# Mutating an antibody Fv against an Rrf2 family regulator

Our target was an Rrf2 family transcriptional regulator from a Poribacteria bacterium.

Target sequence: MGGTQMHLSAKLKYALCAMLELGLQHRNQFISVTTLSEKRSIPGPFLEKLLLELKRAGLTVSRRGPDGGYSLALPPDEIRIGDIFTAVDGPVNFSEGFELQESSEICGFFAELEQEVRDVLNTKTLHELCCHARKIKRLPQPTHSHPFSI

Starting Fv, numbered sequentially along each chain: VH: QVQLQESGPGLVKPSETLSLTCTVSGYFSGPGFSLGWIRQPPGKGLEWIGSIRRNGSTSYNPSLKTRVTISVDTSKNQFSLKLSSVTAADTAVYYCARLRFYYSGGGYYFDDEENIWGQGTMVTVSS VL: QSALTQPPSASGSPGQSVTISCTGTSSDVEDLDSVSWYQQHPGKAPKLMIYEVDRRASGVPDRFSGSKSGNTASLTVSGLQAEDEADYYCSSSLGDGRLVFGGGTKLTVL

Predicted starting complex, target first:
């Protein structure tokens, strides 16, 4: 049995992927749940629920009709990465697993550390994630002769 | 669900400051929300007073701008209105609202279907 | 000066249709890209009826419809019923974070 490592939840991973795809779209463009599901390989029913949670948190807007779907509520540089975390999983919690009779010294120390991590996440924006994603798509691949173009 | 409730004095003397608080139960605010105030004098129409975003950015009705301050206390899930130098013309029902807004086409707009209004509180300005 | 102008009153008989206009009077509202309509009965808070020019809010009957042409938005109430007697307000977002309301129209059902 291998060791356990810190991971992003599957829900949070999908939320970041969905928000990234919305941030990469042409401005003011709505994308259907079906198209987003296909582009990011997210199960459709799960994505519908997830997009509703993101909408309720103020991160996305939706429109009905044939040209409808979801779009970002704000420009990517006005959406903090911490906002996405809070919308779907709640605050970062390093002290998860300290239950009943836990030492206040340990809980207090990790509560401070959790706040520092939340502060860092709130200094990062969806725009920065989009820029990073675009940069990675431009990197040469060992088996590809086709360079990325802008 | 999310509910908003106005509170504050129902009677304010002329030249004093009208001060109201809105308490939000449920999800308070996020990046796509604005917290605002609307009023309605008796027998008259609705008048938007102003709003504030989480980032501190304010937008005020130009006719009231010199007398209005809107502020947020996130620790109490509250936001407030202060209207200075009141006169009888400021007698109205005051509504607080959580306004959903979004960026589109270079501007910021309200998505009125997602807005949530308080019940309203009557404030009378009288000596 | 009010940026949105409505007629102060309108009336119709039960079963008829009535249209209430909302006209932009400044450059800020000339295109009316984002118009909403609110219904308000006496002593009650305003209720959203129409948003984004022509979309009905949840639970609003089909007999309420919205449209625009140029700088004028319209609310049409067809099949008038007694409970439609109320004040009606249009509103518009100005794109800079401001919200404006029209002066209101008192609808009377005869």
């Amino acid at each position: 049995m291998g060791g356990t490592q810190m991971h992003l939840s599957a829900k949070l991973k999908y939320a970041l992927c969905a928000m990234l795809e919305l941030g990469l779209q042409h401005r003011n463009q709505f994308i259907s749940v079906t198209t987003l599901s296909e582009k990011r390989s997210i199960p459709g029913p799960f994505l519908e629920k997830l997009l509703l949670e993101l909408k309720r948190a103020g991160l996305t807007v939706s429109r009905r009709g044939p040209d409808g779907g979801y779009s970002l509520a704000l420009p990517p540089d006005e959406i903090r990465i911490g906002d996405i975390f809070t919308a779907v999983d709640g605050p970062v919690n390093f002290s998860e697993g300290f239950e009943l009779q836990e030492s206040s010294e340990i809980c207090g120390f990790f509560a401070e550390l959790e706040q520092e991590v939340r502060d860092v996440l709130n200094t990062k924006t969806l725009h920065e994630l989009c820029c990073h994603a675009r940069k990675i798509k431009r990197l040469p691949q060992p088996t590809h002769s086709h360079p990325f173009s802008i | 669900q999310v509910q908003l409730q106005e509170s504050g004095p129902g009677l304010v003397k002329p030249s004093e400051t009208l001060s109201l608080t809105c308490t939000v139960s449920g999800y308070f605010s996020g990046p796509g929300f604005s917290l605002g105030w609307i009023r309605q004098p008796p027998g008259k129409g609705l008048e938007w007073i102003g709003s504030i975003r989480r980032n501190g950015s304010t937008s005020y009705n130009p006719s009231l701008k010199t007398r209005v301050t809107i502020s947020v206390d996130t620790s109490k899930n509250q936001f407030s209105l202060k209207l200075s130098s009141v006169t009888a013309a400021d007698t109205a029902v005051y509504y607080c609202a959580r306004l959903r807004f979004y960026y589109s086409g270079g501007g910021y707009y309200f998505d009125d279907e997602e807005n949530i209004w308080g019940q309203g509180t009557m404030v009378t300005v009288s000596s | 000066q009010s940026a949105l102008t409505q007629p102060p009153s309108a009336s119709g008989s039960p079963g008829q249709s009535v249209t209430i206009s909302c006209t932009g009077t400044s450059s800020d509202v000339e295109d009316l890209d984002s118009v909403s309509w609110y219904q308000q009965h006496p002593g009650k808070a305003p209720k959203l009826m129409i948003y984004e020019v022509d979309r009905r809010a949840s639970g609003v009957p089909d007999r309420f419809s919205g449209s625009k042409s140029g700088n004028t938005a319209s609310l049409t109430v067809s099949g008038l019923q007694a409970e439609d007697e109320a004040d009606y307000y249009c509103s518009s977002s100005l794109g800079d974070g401001r919200l404006v309301f029209g002066g209101g129209t008192k609808l009377t059902v005869l």

All the structures and effects here were computed, and none was measured in an experiment.

## Step 1: VH Tyr108Trp + VL Glu52Asp

With these two mutations, binding was predicted to weaken. VH Tyr108, in CDR-H3, had rested against target Leu74 and Glu78 and hydrogen-bonded to the latter. VL Glu52, in CDR-L2, had formed a salt bridge with target Arg63. Tryptophan lacks the hydroxyl and aspartate has less reach, but without a reliable model of the complex, we couldn't separate their effects.

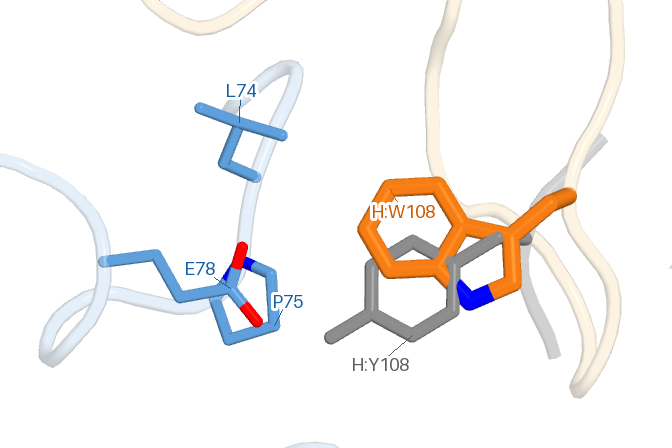
VH Tyr108Trp near target Leu74, Pro75 and Glu78, with the old side chain gray, the new orange and the target blue. Each close-up shows one of several predicted models, with close polar atoms joined by dashes; a bond that most other predictions lack is treated as absent in the text.

## Step 2: VH Phe33His + VL Glu52Tyr

This pair plausibly bound worse, going by the prediction. VH Phe33, in CDR-H1, had lain against target Arg56 and Gly58. Histidine is smaller and more polar, while tyrosine at VL 52 removed the charge facing target Arg63. Either could have mattered, and the binding mode was uncertain.

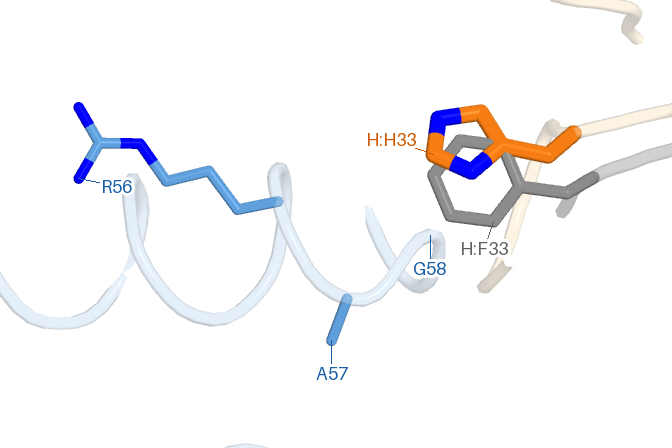
VH Phe33His, overlaid on the parent's pose, near target Arg56, Ala57 and Gly58.

## Step 3: VH Asp111Leu

With VH Asp111Leu, the binder was expected to bind far more tightly. This CDR-H3 aspartate had made no lasting contact, and leucine only grazed target Val61. Elsewhere, VH Phe101 settled against target Leu74, and VH Arg54 against target Arg80. Removing a charge near a hydrophobic patch may have helped the loop seat itself. This became the parent sequence.

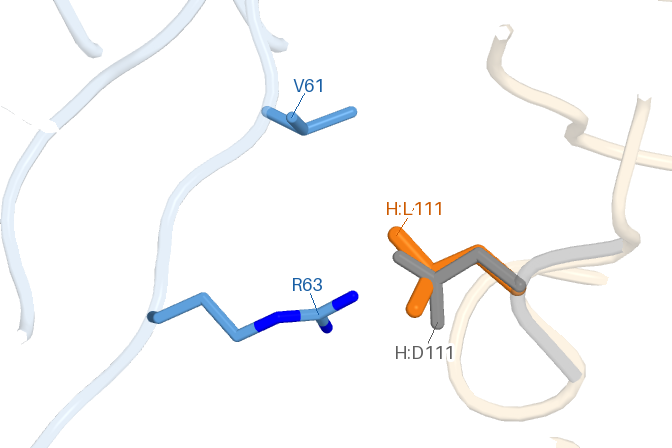
VH Asp111Leu near target Val61 and Arg63.

## Step 4: VH Gly32Asn

My read of the prediction here was a large loss in affinity. VH Gly32, in CDR-H1, had shared a backbone hydrogen bond with target Gly58. So close an approach probably favors a residue with no side chain, though the mutant gave no trustworthy structure to check.

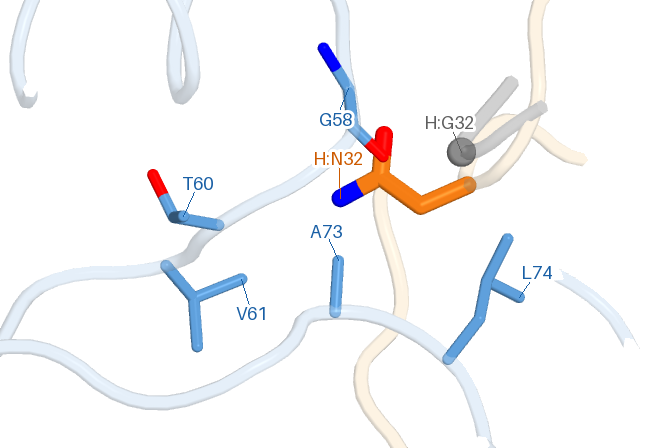
VH Gly32Asn near target Gly58, Thr60, Val61, Ala73 and Leu74.

## Step 5: VH Tyr103Trp + VL Glu52Asp

These mutations were predicted to weaken binding. In CDR-H3, tryptophan kept the tyrosine's backbone hydrogen bond to target Ala73 and its contact with Pro75, and added Leu74. VL Tyr51 also gained a hydrogen bond to target Arg64. But VL Asp52 only brushed target Arg63, so the lost salt bridge may have outweighed those additions.

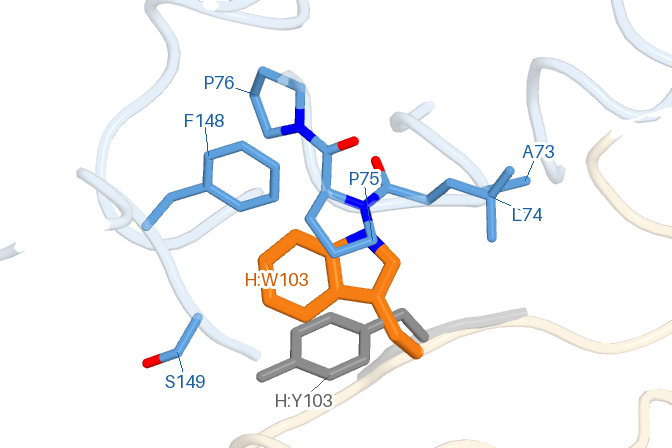
VH Tyr103Trp near target Ala73, Leu74, Pro75 and Pro76.

## Step 6: VH Tyr27Val + VH Pro31Tyr

This variant fell far below the parent sequence in predicted binding. In CDR-H1, VH Tyr27 had touched target Ala57 and hydrogen-bonded to its backbone, while VH Pro31 had nestled against target Leu59 and Asp83. Valine cannot supply that bond, and tyrosine may have crowded the proline's site, but no dependable pose emerged.

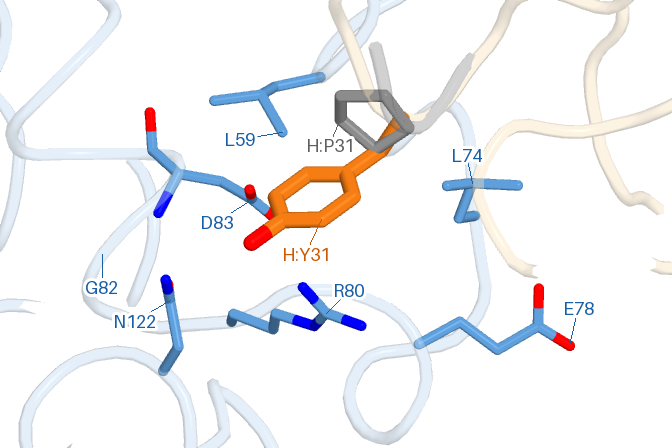
VH Pro31Tyr, overlaid on the parent's pose, near target Leu59, Leu74 and Asp83.

## Step 7: VH Gly32Asn + VH Ser104Arg

Once these went in, the modelled interaction weakened. VH Asn32 pressed against target Gly58 and Leu74 without the glycine's backbone bond. In CDR-H3, VH Ser104 had skimmed target Asn28; arginine instead brought positive charge near target Arg63, probably an unfavorable pairing. The salt bridge from VH Glu114 to target Lys55 also disappeared. Why this fared less badly than VH Gly32Asn alone was unclear.

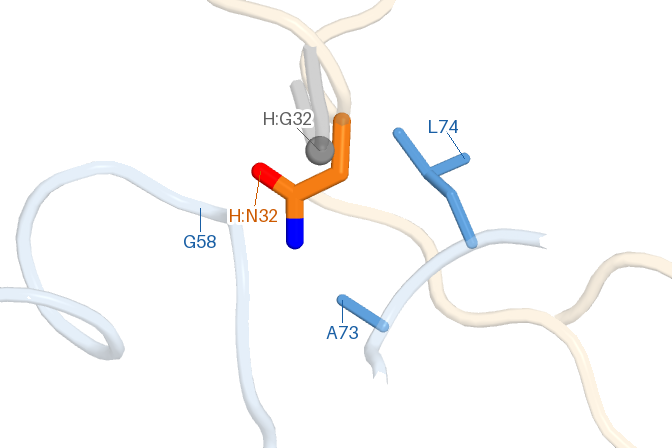
VH Gly32Asn near target Gly58, Ala73 and Leu74.

## Step 8: VH Tyr102Gly + VH Glu114Arg

By the prediction, this CDR-H3 pair bound far worse. VH Tyr102 had covered target Val61 and Ala73 and hydrogen-bonded to Arg63, and VH Glu114 had paired with target Lys55. Removing the ring and reversing the charge could each have been costly; the complex could not be modelled with confidence.

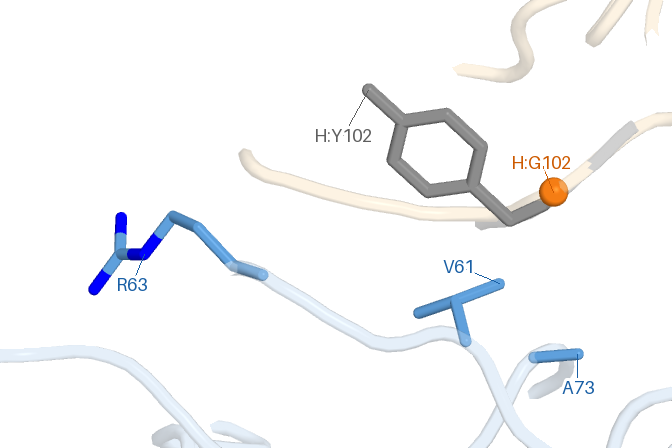
VH Tyr102Gly near target Val61, Arg63 and Ala73.

## Step 9: VH Phe101Leu + VH Ser104Asp

With these CDR-H3 mutations, we expected tighter binding. Leucine kept the phenylalanine's hydrophobic contact with target Leu74, while aspartate gave up the serine's faint touch on target Asn28. VH Pro31, Arg100 and Tyr102 picked up target Leu74, Val61 and Phe30, respectively, although VH Tyr27 lost its hydrogen bond. The gain may have come from that repacking. Both mutations joined the parent sequence.

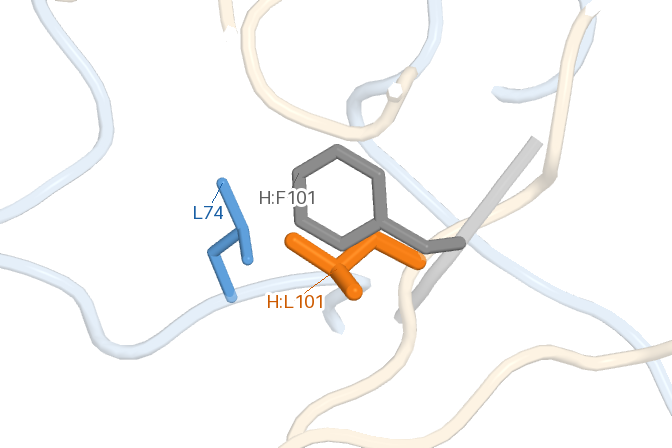
VH Phe101Leu beside target Leu74.

## Step 10: VH Tyr102Asn + VH Tyr103Thr

The computed verdict was a large drop in affinity. VH Tyr102 had lain against target Phe30 and Val61. VH Tyr103 had stacked against target Pro75, with backbone hydrogen bonds to Asn28 and Ala73. Small polar residues probably couldn't replace those rings, and no convincing arrangement was found.

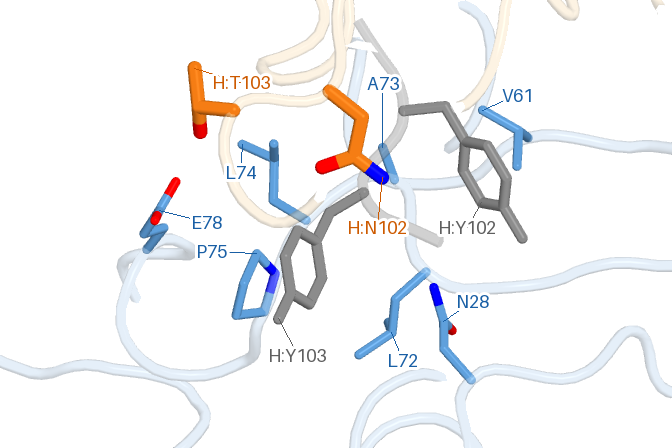
VH Tyr102Asn + VH Tyr103Thr, overlaid on the parent's pose, near target Asn28, Val61, Ala73 and Pro75.

## Step 11: VL Glu30Arg

This charge reversal was predicted to leave binding about the same. Neither residue at this CDR-L1 position engaged the target consistently, which likely explains it. We kept the parent sequence.

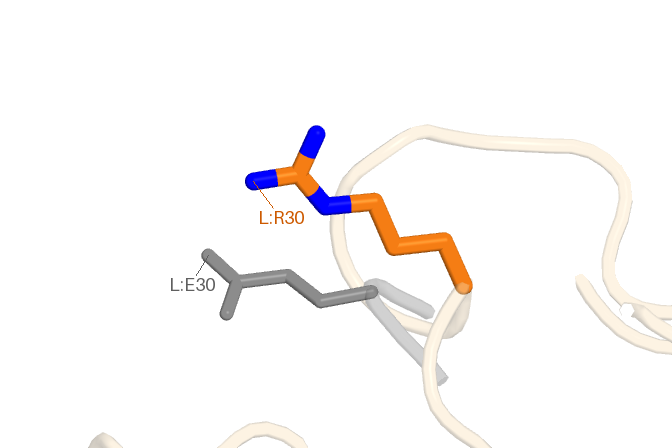
VL Glu30Arg, with no target residue close enough to draw.

## Step 12: VH Ser29Met + VH Leu35Tyr

This variant outperformed the parent sequence in predicted binding. Neither CDR-H1 position held a stable target contact, before or after. VH Phe28 gained one with target Thr86, while VH Arg100 lost a hydrogen bond to target Thr60 and VH Tyr108 left target Leu74. The larger side chains may have reshaped the loop, but the contacts didn't settle the reason. Both were carried forward.

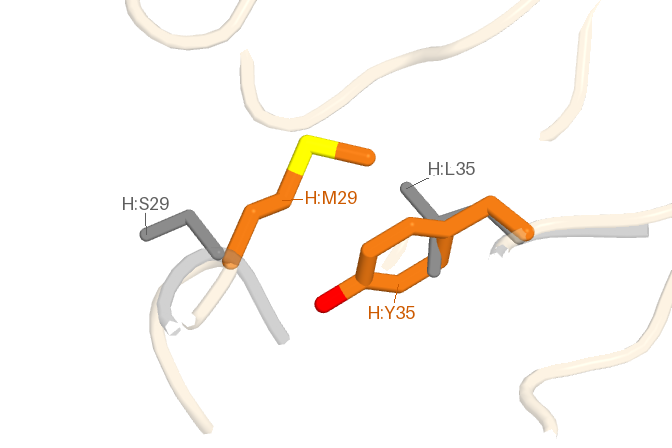
VH Ser29Met + VH Leu35Tyr, with no target residue close enough to draw.

## Step 13: VH Arg53Val + VL Tyr51Asn

With these introduced, the modelled interaction weakened. VH Arg53, in CDR-H2, had formed a salt bridge with target Glu78, whereas VL Tyr51, in the framework, had only grazed target Arg64. Neither replacement kept its contact, and the salt bridge was probably the greater loss.

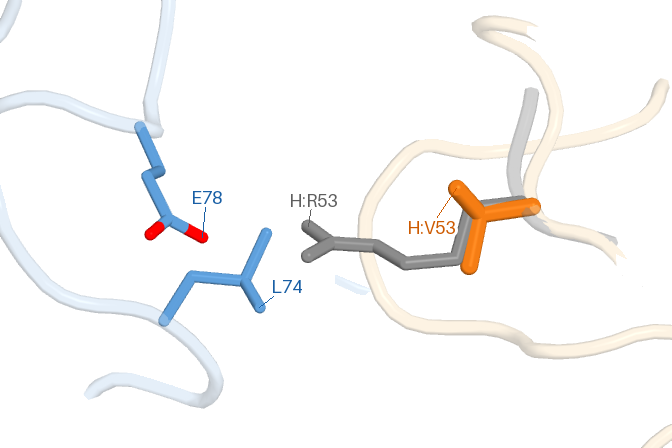
VH Arg53Val near target Leu74 and Glu78.

## Step 14: VL Asp31Phe

This mutant was predicted to bind about as well as the parent sequence. Like the aspartate, the CDR-L1 phenylalanine found no steady partner, so its hydrophobic surface apparently went unused. It wasn't retained.

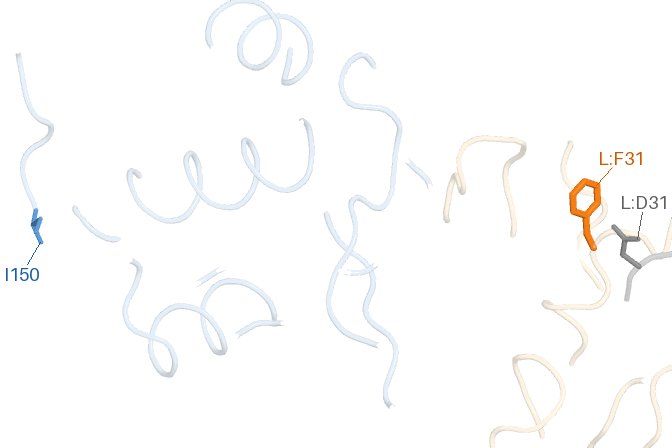
VL Asp31Phe near target Ile150.

## Step 15: VH Arg54Ser + VH Leu101Phe

With this pair, the binder was expected to bind far less tightly. VH Arg54, in CDR-H2, had formed a salt bridge with target Asp83 despite the nearby positive Arg80; serine engaged neither. The restored VH Phe101, like leucine, only lightly touched target Ala73 and Leu74. VH Gly32 also lost its bond to target Gly58. Since phenylalanine had been tolerated earlier, I suspected mainly the missing arginine.

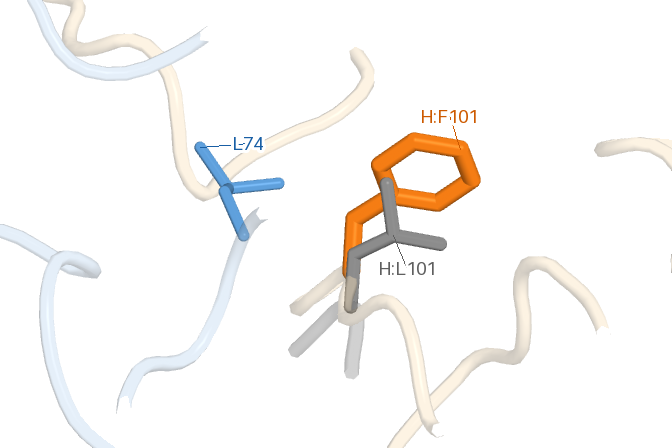
VH Leu101Phe beside target Leu74.

## What the target wants

The best design came from step 12 and carried VH Ser29Met + Leu35Tyr + Phe101Leu + Ser104Asp + Asp111Leu. It was predicted to bind far better than the start, with a confidently modelled interface.

Final sequence: VH: QVQLQESGPGLVKPSETLSLTCTVSGYFMGPGFSYGWIRQPPGKGLEWIGSIRRNGSTSYNPSLKTRVTISVDTSKNQFSLKLSSVTAADTAVYYCARLRLYYDGGGYYFLDEENIWGQGTMVTVSS VL: QSALTQPPSASGSPGQSVTISCTGTSSDVEDLDSVSWYQQHPGKAPKLMIYEVDRRASGVPDRFSGSKSGNTASLTVSGLQAEDEADYYCSSSLGDGRLVFGGGTKLTVL

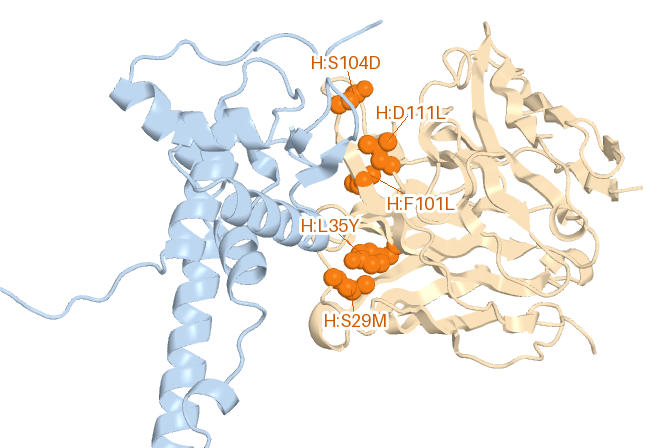
The final complex, with the target pale blue, the binder pale orange and the changed side chains as orange spheres.

The predictions favored glycine at VH 32 for its backbone approach to target Gly58, and leucine over aspartate at VH 111, near target Val61. Those two were tested singly; the other interface preferences were inferred from pairs.

The models favored aromatic rings at VH 102, 103 and 108, covering target Phe30, Val61, Ala73 and Pro75, with a hydrophobic residue at VH 101 beside Leu74. In CDR-H1, VH Tyr27, Pro31 and Phe33 fitted along target Arg56 to Leu59. Complementary charges completed the site: VH Arg53 and Arg54 for target Glu78 and Asp83, VL Glu52 for target Arg63, and a CDR-H3 glutamate, finally VH Glu113, for target Lys55.

The predictions argued against adding a side chain at VH 32, shrinking the central tyrosines, or breaking those salt bridges, even by shortening glutamate to aspartate. The two CDR-L1 mutations, which found no lasting contact, offered no predicted gain.